# Nanobody mutants against an RCK C-terminal domain

The target is an RCK C-terminal domain-containing protein from Propionispora, possibly a single domain of it.

Target sequence: MQPHIVQHDLKKGCLLQKLDHTGAFPIDVAEIPVCAESALAGQTLQQAWTKADLSLLPVAINRNNRFLFIAIHRERLHPSDTLIVIGQPSSIRELQRLATLPSQ

Starting nanobody, numbered sequentially along the chain: QVQLQESGGGLVQAGDSLRLSCAASGRTLSNYLAGWFRQAPGKEREFVAASFVRIFYADSVKGRFTISRNNAKNTVYLQMNSLKPEDTAVYYCVAIELPPLSSSDYEDNIVYWGQGTQVTVSS

A model of the two together, with the target as the first chain:
């Protein structure tokens, strides 16, 4: 399945355009809710990223209609948090899967 | 290092508009999340708007405030329309340096704050 998120919206209209020296995969932004049953809930953002080896840049956590931007790598993920991330569509789909599925 | 200077604050009446500017020096903002936080008297500093690969708004300002940036001028703007007394606050420009995408280890973001500009909205 080809990603349908338009590369132009991220690479051409934002500062990431200057970082794309290879013309590689498109880079997108996604908002991923954390479900209570998911493997992500209860971990710090750093633990979850390291364990799953995610190739995504976490930008923010939206918690109770407030965006957390600062020191978020140490934030423990709560159920109903929404993660704001950037990265390739395949990595975004992997995070979506981890955030919505129970760990077995 | 990034240094941030806000301008454009002032005293206005409810329903008025103001445009805040934040000029950056030291480094270009092109690789930074740039945005605005505000702190009302007696309250904690709260998120208002941010511009990076996408634009983000606090629910309380959606439809009234517009963030924009001019990378050539190294400046971020906050256009504030339909101002309300509850928008009264010191507004801080912020620049957040995110780790490189190529890193497999995620590190804490580096945050730079401006000095703040007062916005007062009288009823």
């Amino acid at each position: 399945m080809q990603p349908h998120i338009v590369q132009h919206d991220l690479k051409k209209g934002c500062l990431l355009q200057k970082l794309d020296h290879t013309g590689a995969f498109p880079i997108d932004v996604a908002e991923i809710p954390v479900c209570a049953e998911s493997a992500l809930a209860g971990q710090t953002l750093q633990q979850a990223w390291t364990k799953a080896d995610l190739s995504l840049l976490p930008v923010a956590i939206n918690r109770n209609n407030r965006f957390l931007f600062i020191a978020i790598h140490r934030e423990r993920l709560h159920p109903s948090d929404t993660l704001i991330v950037i990265g390739q569509p395949s990595s975004i789909r992997e995070l979506q899967r981890l955030a919505t599925l129970p760990s077995q | 290092q990034v240094q941030l200077q806000e301008s454009g604050g002032g005293l206005v009446q409810a329903g008025d508009s103001l445009r805040l500017s934040c000029a950056a020096s030291g480094r270009t903002l092109s690789n930074y999340l740039a945005g605005w936080f505000r702190q009302a008297p007696g309250k904690e500093r709260e998120f208002v708007a941010a511009s990076f690969v996408r634009i983000f708004y606090a629910d309380s300002v959606k439809g009234r405030f517009t963030i924009s940036r001019n990378n050539a001028k190294n400046t971020v703007y906050l256009q504030m329309n339909s101002l309300k007394p509850e928008d009264t606050a010191v507004y801080y420009c912020v620049a957040i340096e995110l780790p490189p995408l190529s890193s497999s280890d995620y590190e804490d973001n580096i945050v730079y704050w401006g000095q703040g500009t007062q916005v007062t909205v009288s009823s």

All structures and binding outcomes here are computed predictions, not measurements.

## 1. V53N/Y57G

After V53N/Y57G, the binder is predicted to hold the target more loosely than the incumbent, the starting design, does. The binder's CDR2 Val53 rests against target Val29 and Ile86, while its Tyr57 only grazes target Phe67. The mutant cannot be placed reliably, so its contacts are unknown. A polar asparagine may suit that hydrophobic patch poorly, or glycine may loosen CDR2.

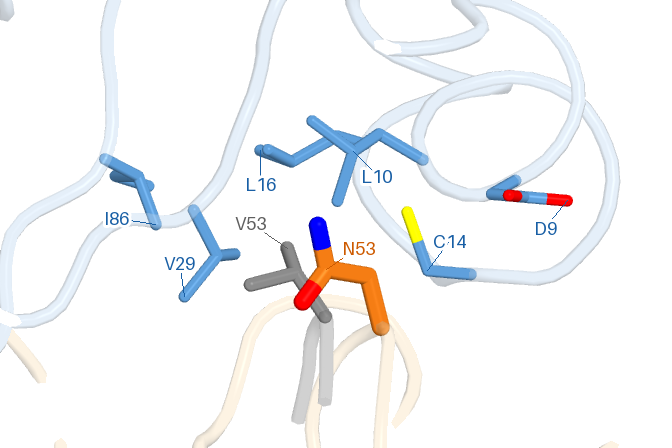
V53N laid onto the earlier pose near target Val29 and Ile86, with the old side chain gray, the new one orange and target residues blue. Throughout, dashed lines are the polar contacts of just the one model drawn; some don't hold up in repeat predictions, and the text doesn't count them.

## 2. Y106F/N109F

As a variant of the incumbent, Y106F/N109F is a weaker binder in the model. In the binder's CDR3, Tyr106 lies against target Trp49 and His73, and Asn109 hydrogen-bonds to the backbone of target Phe69. No dependable pose emerges for the mutant. Phenylalanine keeps a ring at 106 but cannot replace the amide at 109, a possible cost that this pair does not isolate.

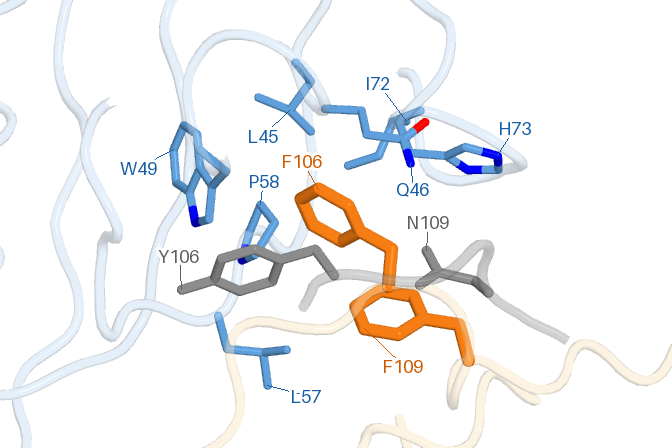
Y106F/N109F, with target Trp49, Leu57, Ile72 and His73.

## 3. Y106G

Y106G leaves the nanobody about as good a binder, by prediction, and the incumbent stays. The binder's ring contact with target Trp49 and His73 disappears, the pose moves, and Gly106 merely brushes target Gln46 and His73. Losing the whole side chain costs little, which suggests the tyrosine adds little overall.

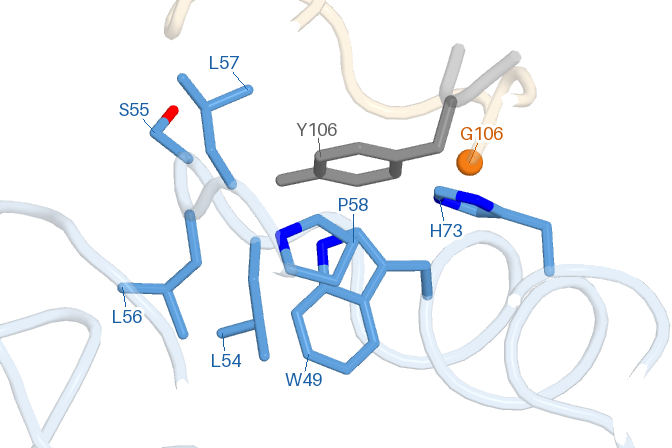
Y106G, with target Trp49, Leu57 and His73.

## 4. Y32L/Y106S

Logged Y32L/Y106S. Predicted affinity for the target: improved. This mutant becomes the incumbent, and both changes carry forward.

The binder's CDR1 position 32 has no consistent contact as either residue, and its Ser106 only skims target Gln46. The binder resettles, bringing its CDR3 Leu101 onto the target's helical Leu45, Gln46 and Trp49. Binder Pro99 and Leu101 give up their packing with target Leu57, and the salt bridge from binder Asp108 to target Arg74 is lost. Removing the tyrosine may make room for Leu101 at Trp49. Glycine there brings no gain, however, so serine itself or Y32L may also matter.

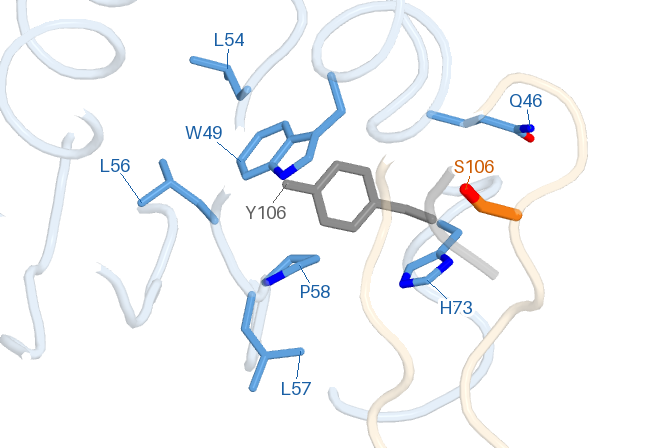
Y106S, with target Gln46, Trp49 and His73.

## 5. L33R/P99V

After L33R/P99V, the binder is expected to hold on far more loosely than the incumbent does. The binder's CDR1 Leu33 sits against target Phe69, while its CDR3 Pro99 makes only glancing contact with target Leu57 and His73. The mutant's placement is uncertain. Putting a charge against the phenylalanine ring is a plausible penalty, though an effect of valine on the loop cannot be excluded.

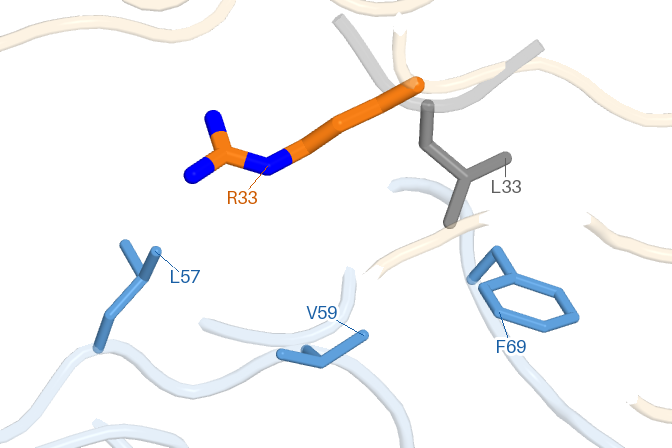
L33R laid onto the earlier pose, with target Leu57, Val59 and Phe69.

## 6. Y57K/V111I

Y57K/V111I is modelled as a much weaker binder than the incumbent. The binder's Tyr57 hardly reaches target Phe67, and its CDR3 Val111 leans on target Ile70. The model finds no trustworthy arrangement for the mutant, and these modest contacts do not explain so large a drop. Both mutants that replace Tyr57 lose a reliable pose, hinting at a structural role, but each carries a second change.

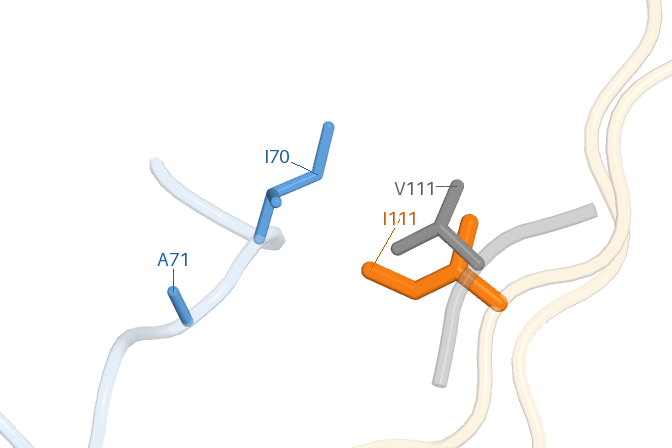
V111I, with target Ile70 and Ala71.

## 7. L101W/S106P

L101W/S106P leaves the nanobody a weaker predicted binder. The binder's Leu101 nestles among target Leu45, Gln46, Trp49, Pro58 and His73. In a shifted pose, Trp101 lies against target Ser55 and Leu56 instead, while binder Pro106 presses on target Gln46. Hydrogen bonds from binder Glu107 to target His73 and from binder Asp108 to the target's Ile72 backbone disappear. Tryptophan may be too bulky for the leucine's site, or proline may bend CDR3 away from those partners.

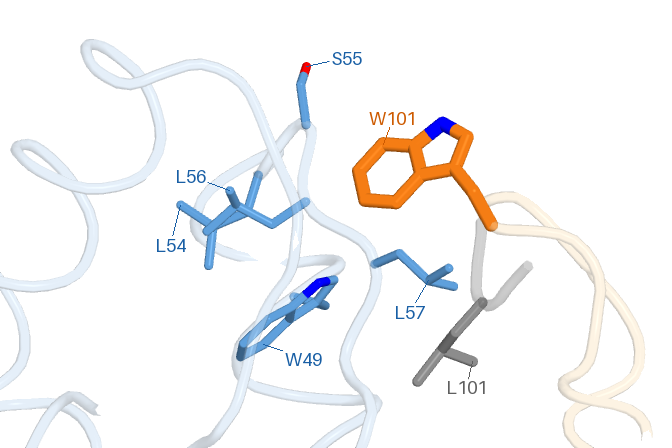
L101W, with the old binder laid onto the new pose near target Trp49, Ser55 and Leu56.

## 8. F56Y/L101E

Logged F56Y/L101E. Computed affinity: worsened. The binder's CDR2 Phe56 touches target Phe67, Phe69 and Ile84, and tyrosine keeps only the two aromatic partners. Binder Glu101 holds none of the leucine's contacts. As the pose moves, binder Leu98 leaves target Leu57, and binder Asp108 loses target Ala71 and its bond to the Ile72 backbone. A carboxylate probably fits the largely nonpolar site around 101 badly, although the added hydroxyl at 56 could contribute.

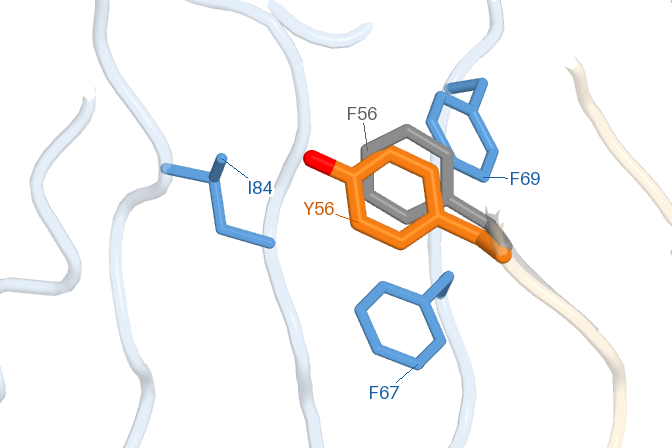
F56Y, with the old binder laid onto the new pose near target Phe67, Phe69 and Ile84.

## 9. V53S/D108H

After V53S/D108H, the binder's predicted hold is looser than the incumbent's. At binder position 53, serine retains only a faint touch on target Val29, where valine covers both Val29 and Ile86. The binder's Asp108 lies against target Ala71 and His73 and hydrogen-bonds to the backbone of Ile72 and His73, whereas His108 makes no lasting contact. Binder Glu107 also loses its bond to target His73, and binder Leu101 slips off target Gln46. Reduced hydrophobic cover and the missing carboxylate could each account for the decline.

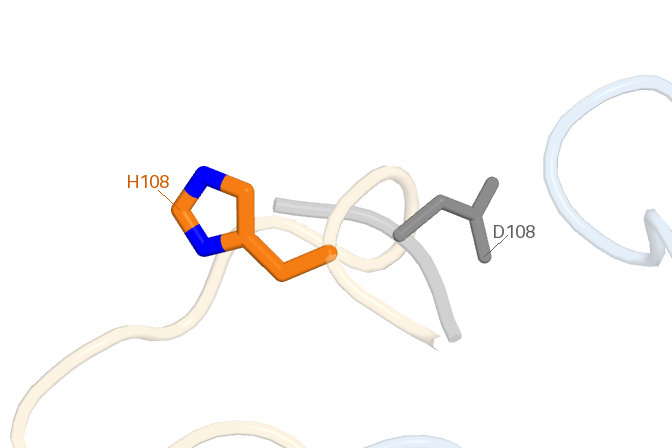
D108H, with the old binder laid onto the new pose and no target residue close enough to draw.

## 10. F56G/D108L

As a variant of the incumbent, F56G/D108L is predicted to be a far weaker binder. Glycine removes the binder ring that meets target Phe67, Phe69 and Ile84. Leucine at binder position 108 resembles aspartate in size, but its side chain cannot bond to the target's Ile72 and His73 backbone. No reliable complex is obtained, plausibly because two separate anchors go at once.

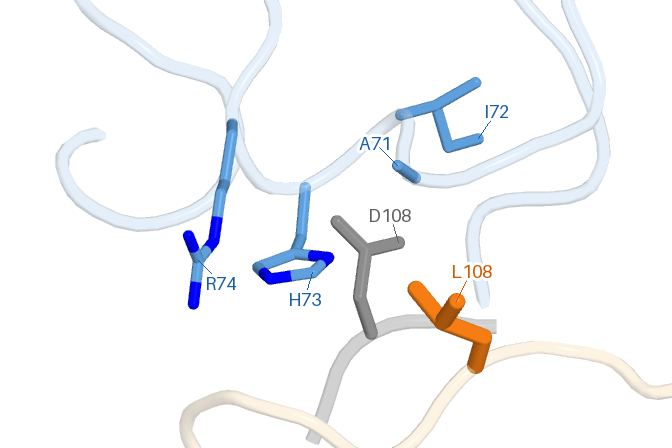
D108L, with target Ala71, Ile72, His73 and Arg74.

## 11. R54L/L98Y

R54L/L98Y leaves the nanobody a stronger binder in the model. It becomes the incumbent, adding both changes to Y32L/Y106S.

In the binder's CDR2, Leu54 keeps the arginine's contact with target Val29 but gives up its salt bridge to target Glu31. In CDR3, Tyr98 keeps the leucine's contact with target Leu57, extends to target Val59 and hydrogen-bonds to that residue's backbone. The pose adjusts: binder Leu101 trades target Leu45 and Gln46 for Leu56 and Leu57, and binder Val53 leaves target Val29. Tyrosine seems suited to this strand, offering a ring to its side chains and a polar group to its backbone, but the gain belongs to the pair.

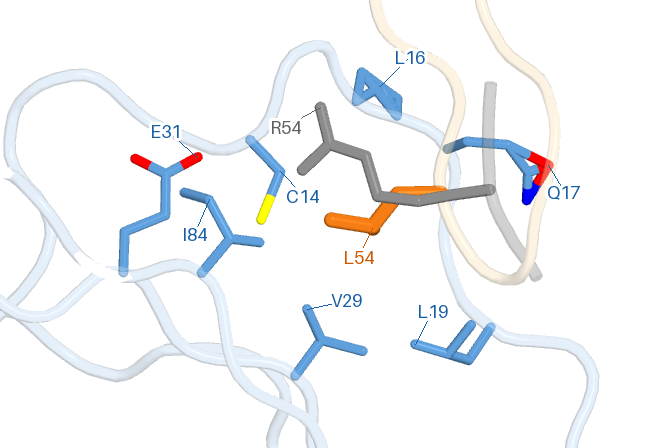
R54L, with target Leu19, Val29 and Glu31.

## 12. F56Y/D105S

Logged F56Y/D105S. Predicted affinity: roughly maintained, so neither change is kept. Binder Tyr56 retains target Phe67, Phe69 and Ile84 but loses Val59. Unlike the unengaged aspartate, the binder's CDR3 Ser105 touches target Trp49, bonds to the backbone of target Leu54 and uses its own backbone to bond to target His73.

In the altered pose, binder Ala50 gains target Phe69, and binder Phe52 and Val53 gain target Leu15. Binder Val53 loses target Ile86, and binder Asn109 loses its bond to the target's Phe69 backbone. Gains and losses may cancel. Tyrosine at 56 looks tolerable here, which points toward L101E as the larger problem in mutant 8.

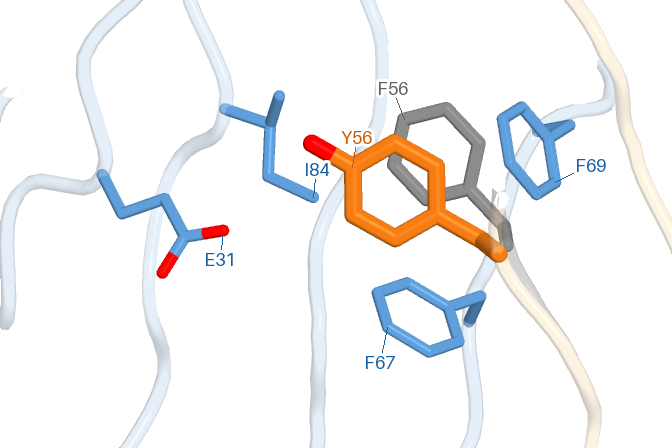
F56Y, with the old binder laid onto the new pose near target Glu31, Phe67, Phe69 and Ile84.

## 13. Y98P

After Y98P, the binder is computed to hold the target much more loosely than the incumbent does. Binder Pro98 still touches target Leu57, but both the packing and the backbone hydrogen bond at target Val59 are gone. This single change shows that the position matters. Leucine also lacks the Val59 contacts and serves in earlier incumbents, so proline's constraint on the CDR3 backbone may add to the loss.

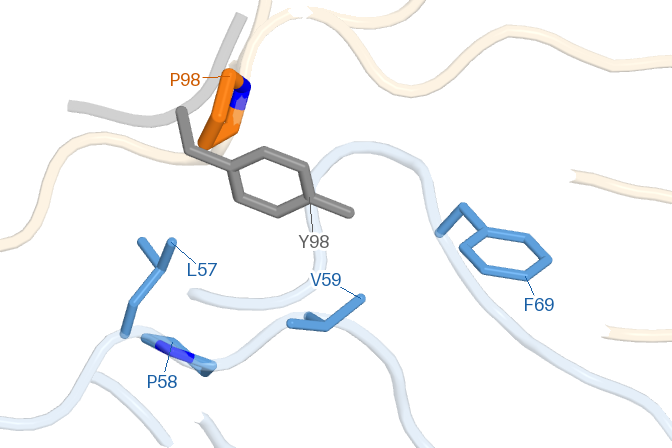
Y98P, with target Leu57, Pro58, Val59 and Phe69.

## 14. P99R

As a variant of the incumbent, P99R is a far stronger predicted binder. It becomes the new incumbent.

The binder's Pro99 only brushes target Leu57, and Arg99 only brushes target His73, so direct contacts do not explain the gain. The pose changes, with binder Leu101 leaving target Leu56 and Leu57 for Leu45, Trp49 and Pro58, while binder Asn109 loses its bond to the target's Phe69 backbone. Arginine may let CDR3 seat Leu101 more favorably. Removing proline need not be sufficient, since valine here fares much worse in mutant 5, albeit alongside L33R.

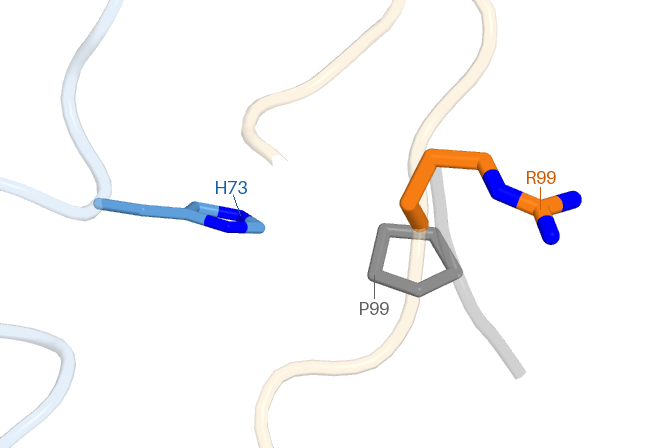
P99R, with target His73.

## 15. S30A/I96R

S30A/I96R leaves the nanobody a much weaker binder, by prediction. The binder's CDR1 position 30 makes no persistent contact either way. Its CDR3 Ile96 rests on target Phe69, whereas Arg96 hydrogen-bonds to that residue's backbone. The pose shifts, and binder Ala50 reaches target Phe69. Binder Glu107 takes over target Ala71 and the Ile72 backbone from binder Asp108, losing its own bond to target His73. The new bonds seem a poor exchange for nonpolar packing and the Asp108 anchor, though S30A is not tested separately.

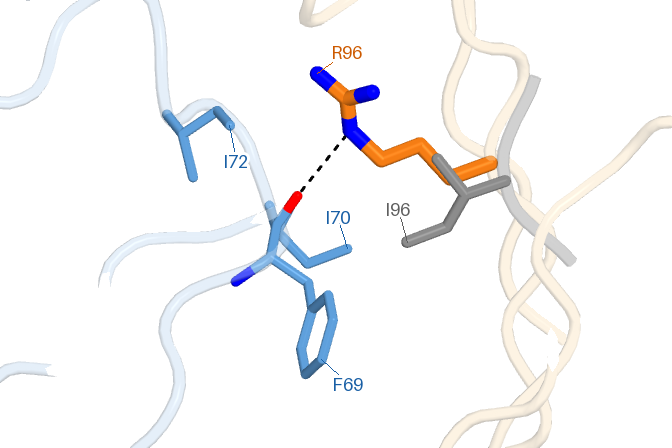
I96R, with target Phe69, Ile70 and Ile72.

## 16. L29I/V53I

Logged L29I/V53I. Expected affinity: about maintained, and the incumbent stands. Neither residue at the binder's CDR1 position 29 engages the target consistently. Binder Ile53 keeps valine's contact with target Ile86 but loses Leu19. The site appears to accept either branched hydrophobic side chain, with no evident benefit from the extra carbon.

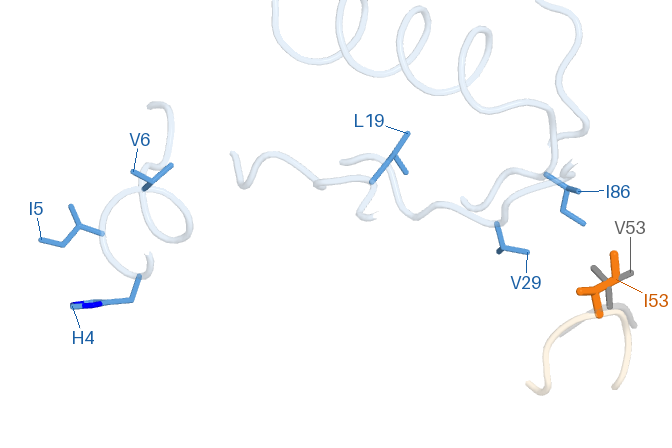
V53I, with target Leu19, Val29 and Ile86.

## What the predictions favor

The best design is mutant 14, carrying Y32L/R54L/L98Y/P99R/Y106S. It has a confidently modelled interface and is predicted to bind far better than the starting nanobody.

Final sequence: QVQLQESGGGLVQAGDSLRLSCAASGRTLSNLLAGWFRQAPGKEREFVAASFVLIFYADSVKGRFTISRNNAKNTVYLQMNSLKPEDTAVYYCVAIEYRPLSSSDSEDNIVYWGQGTQVTVSS

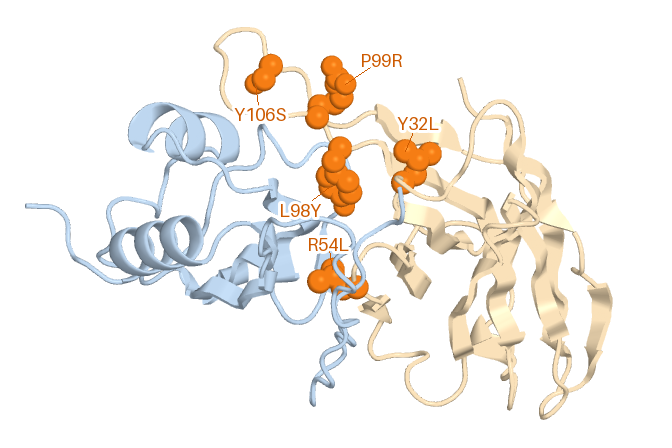
The final complex, with the target pale blue, the binder pale orange and side chains that differ from the start as orange spheres.

The predictions favor broad hydrophobic cover of the target's strands and its Phe69/Ile70 loop. Binder Leu33, Phe47, Phe56 and Ile96 surround target Phe69, with the two phenylalanines also meeting Phe67. Binder Phe37, Val111 and Trp113 cover target Ile70. In CDR2, Phe52 meets target Leu57 and Val59, position 53 suits valine or isoleucine against target Ile86, and Leu54 covers target Val29.

In CDR3, the model favors a tyrosine at 98 that reaches the target's Val59 backbone, and a leucine at 101 among target Leu45, Trp49, Pro58 and His73. Aspartate at 108 bonds to the target's Ile72 and His73 backbone, with binder Glu107 and Asn109 adding bonds to His73. Arginine at 99 is strongly favored, probably indirectly, and a small serine suffices at 106. The starting salt bridges to target Glu31 and Arg74 appear dispensable.

The clearest change to avoid is proline at binder position 98. With less certainty, because the changes come in pairs, the predictions also disfavor charge at 33, 96 or 101, tryptophan at 101, small polar residues at 53, loss of the ring at 56, and replacement of Tyr57, Asp108 or Asn109.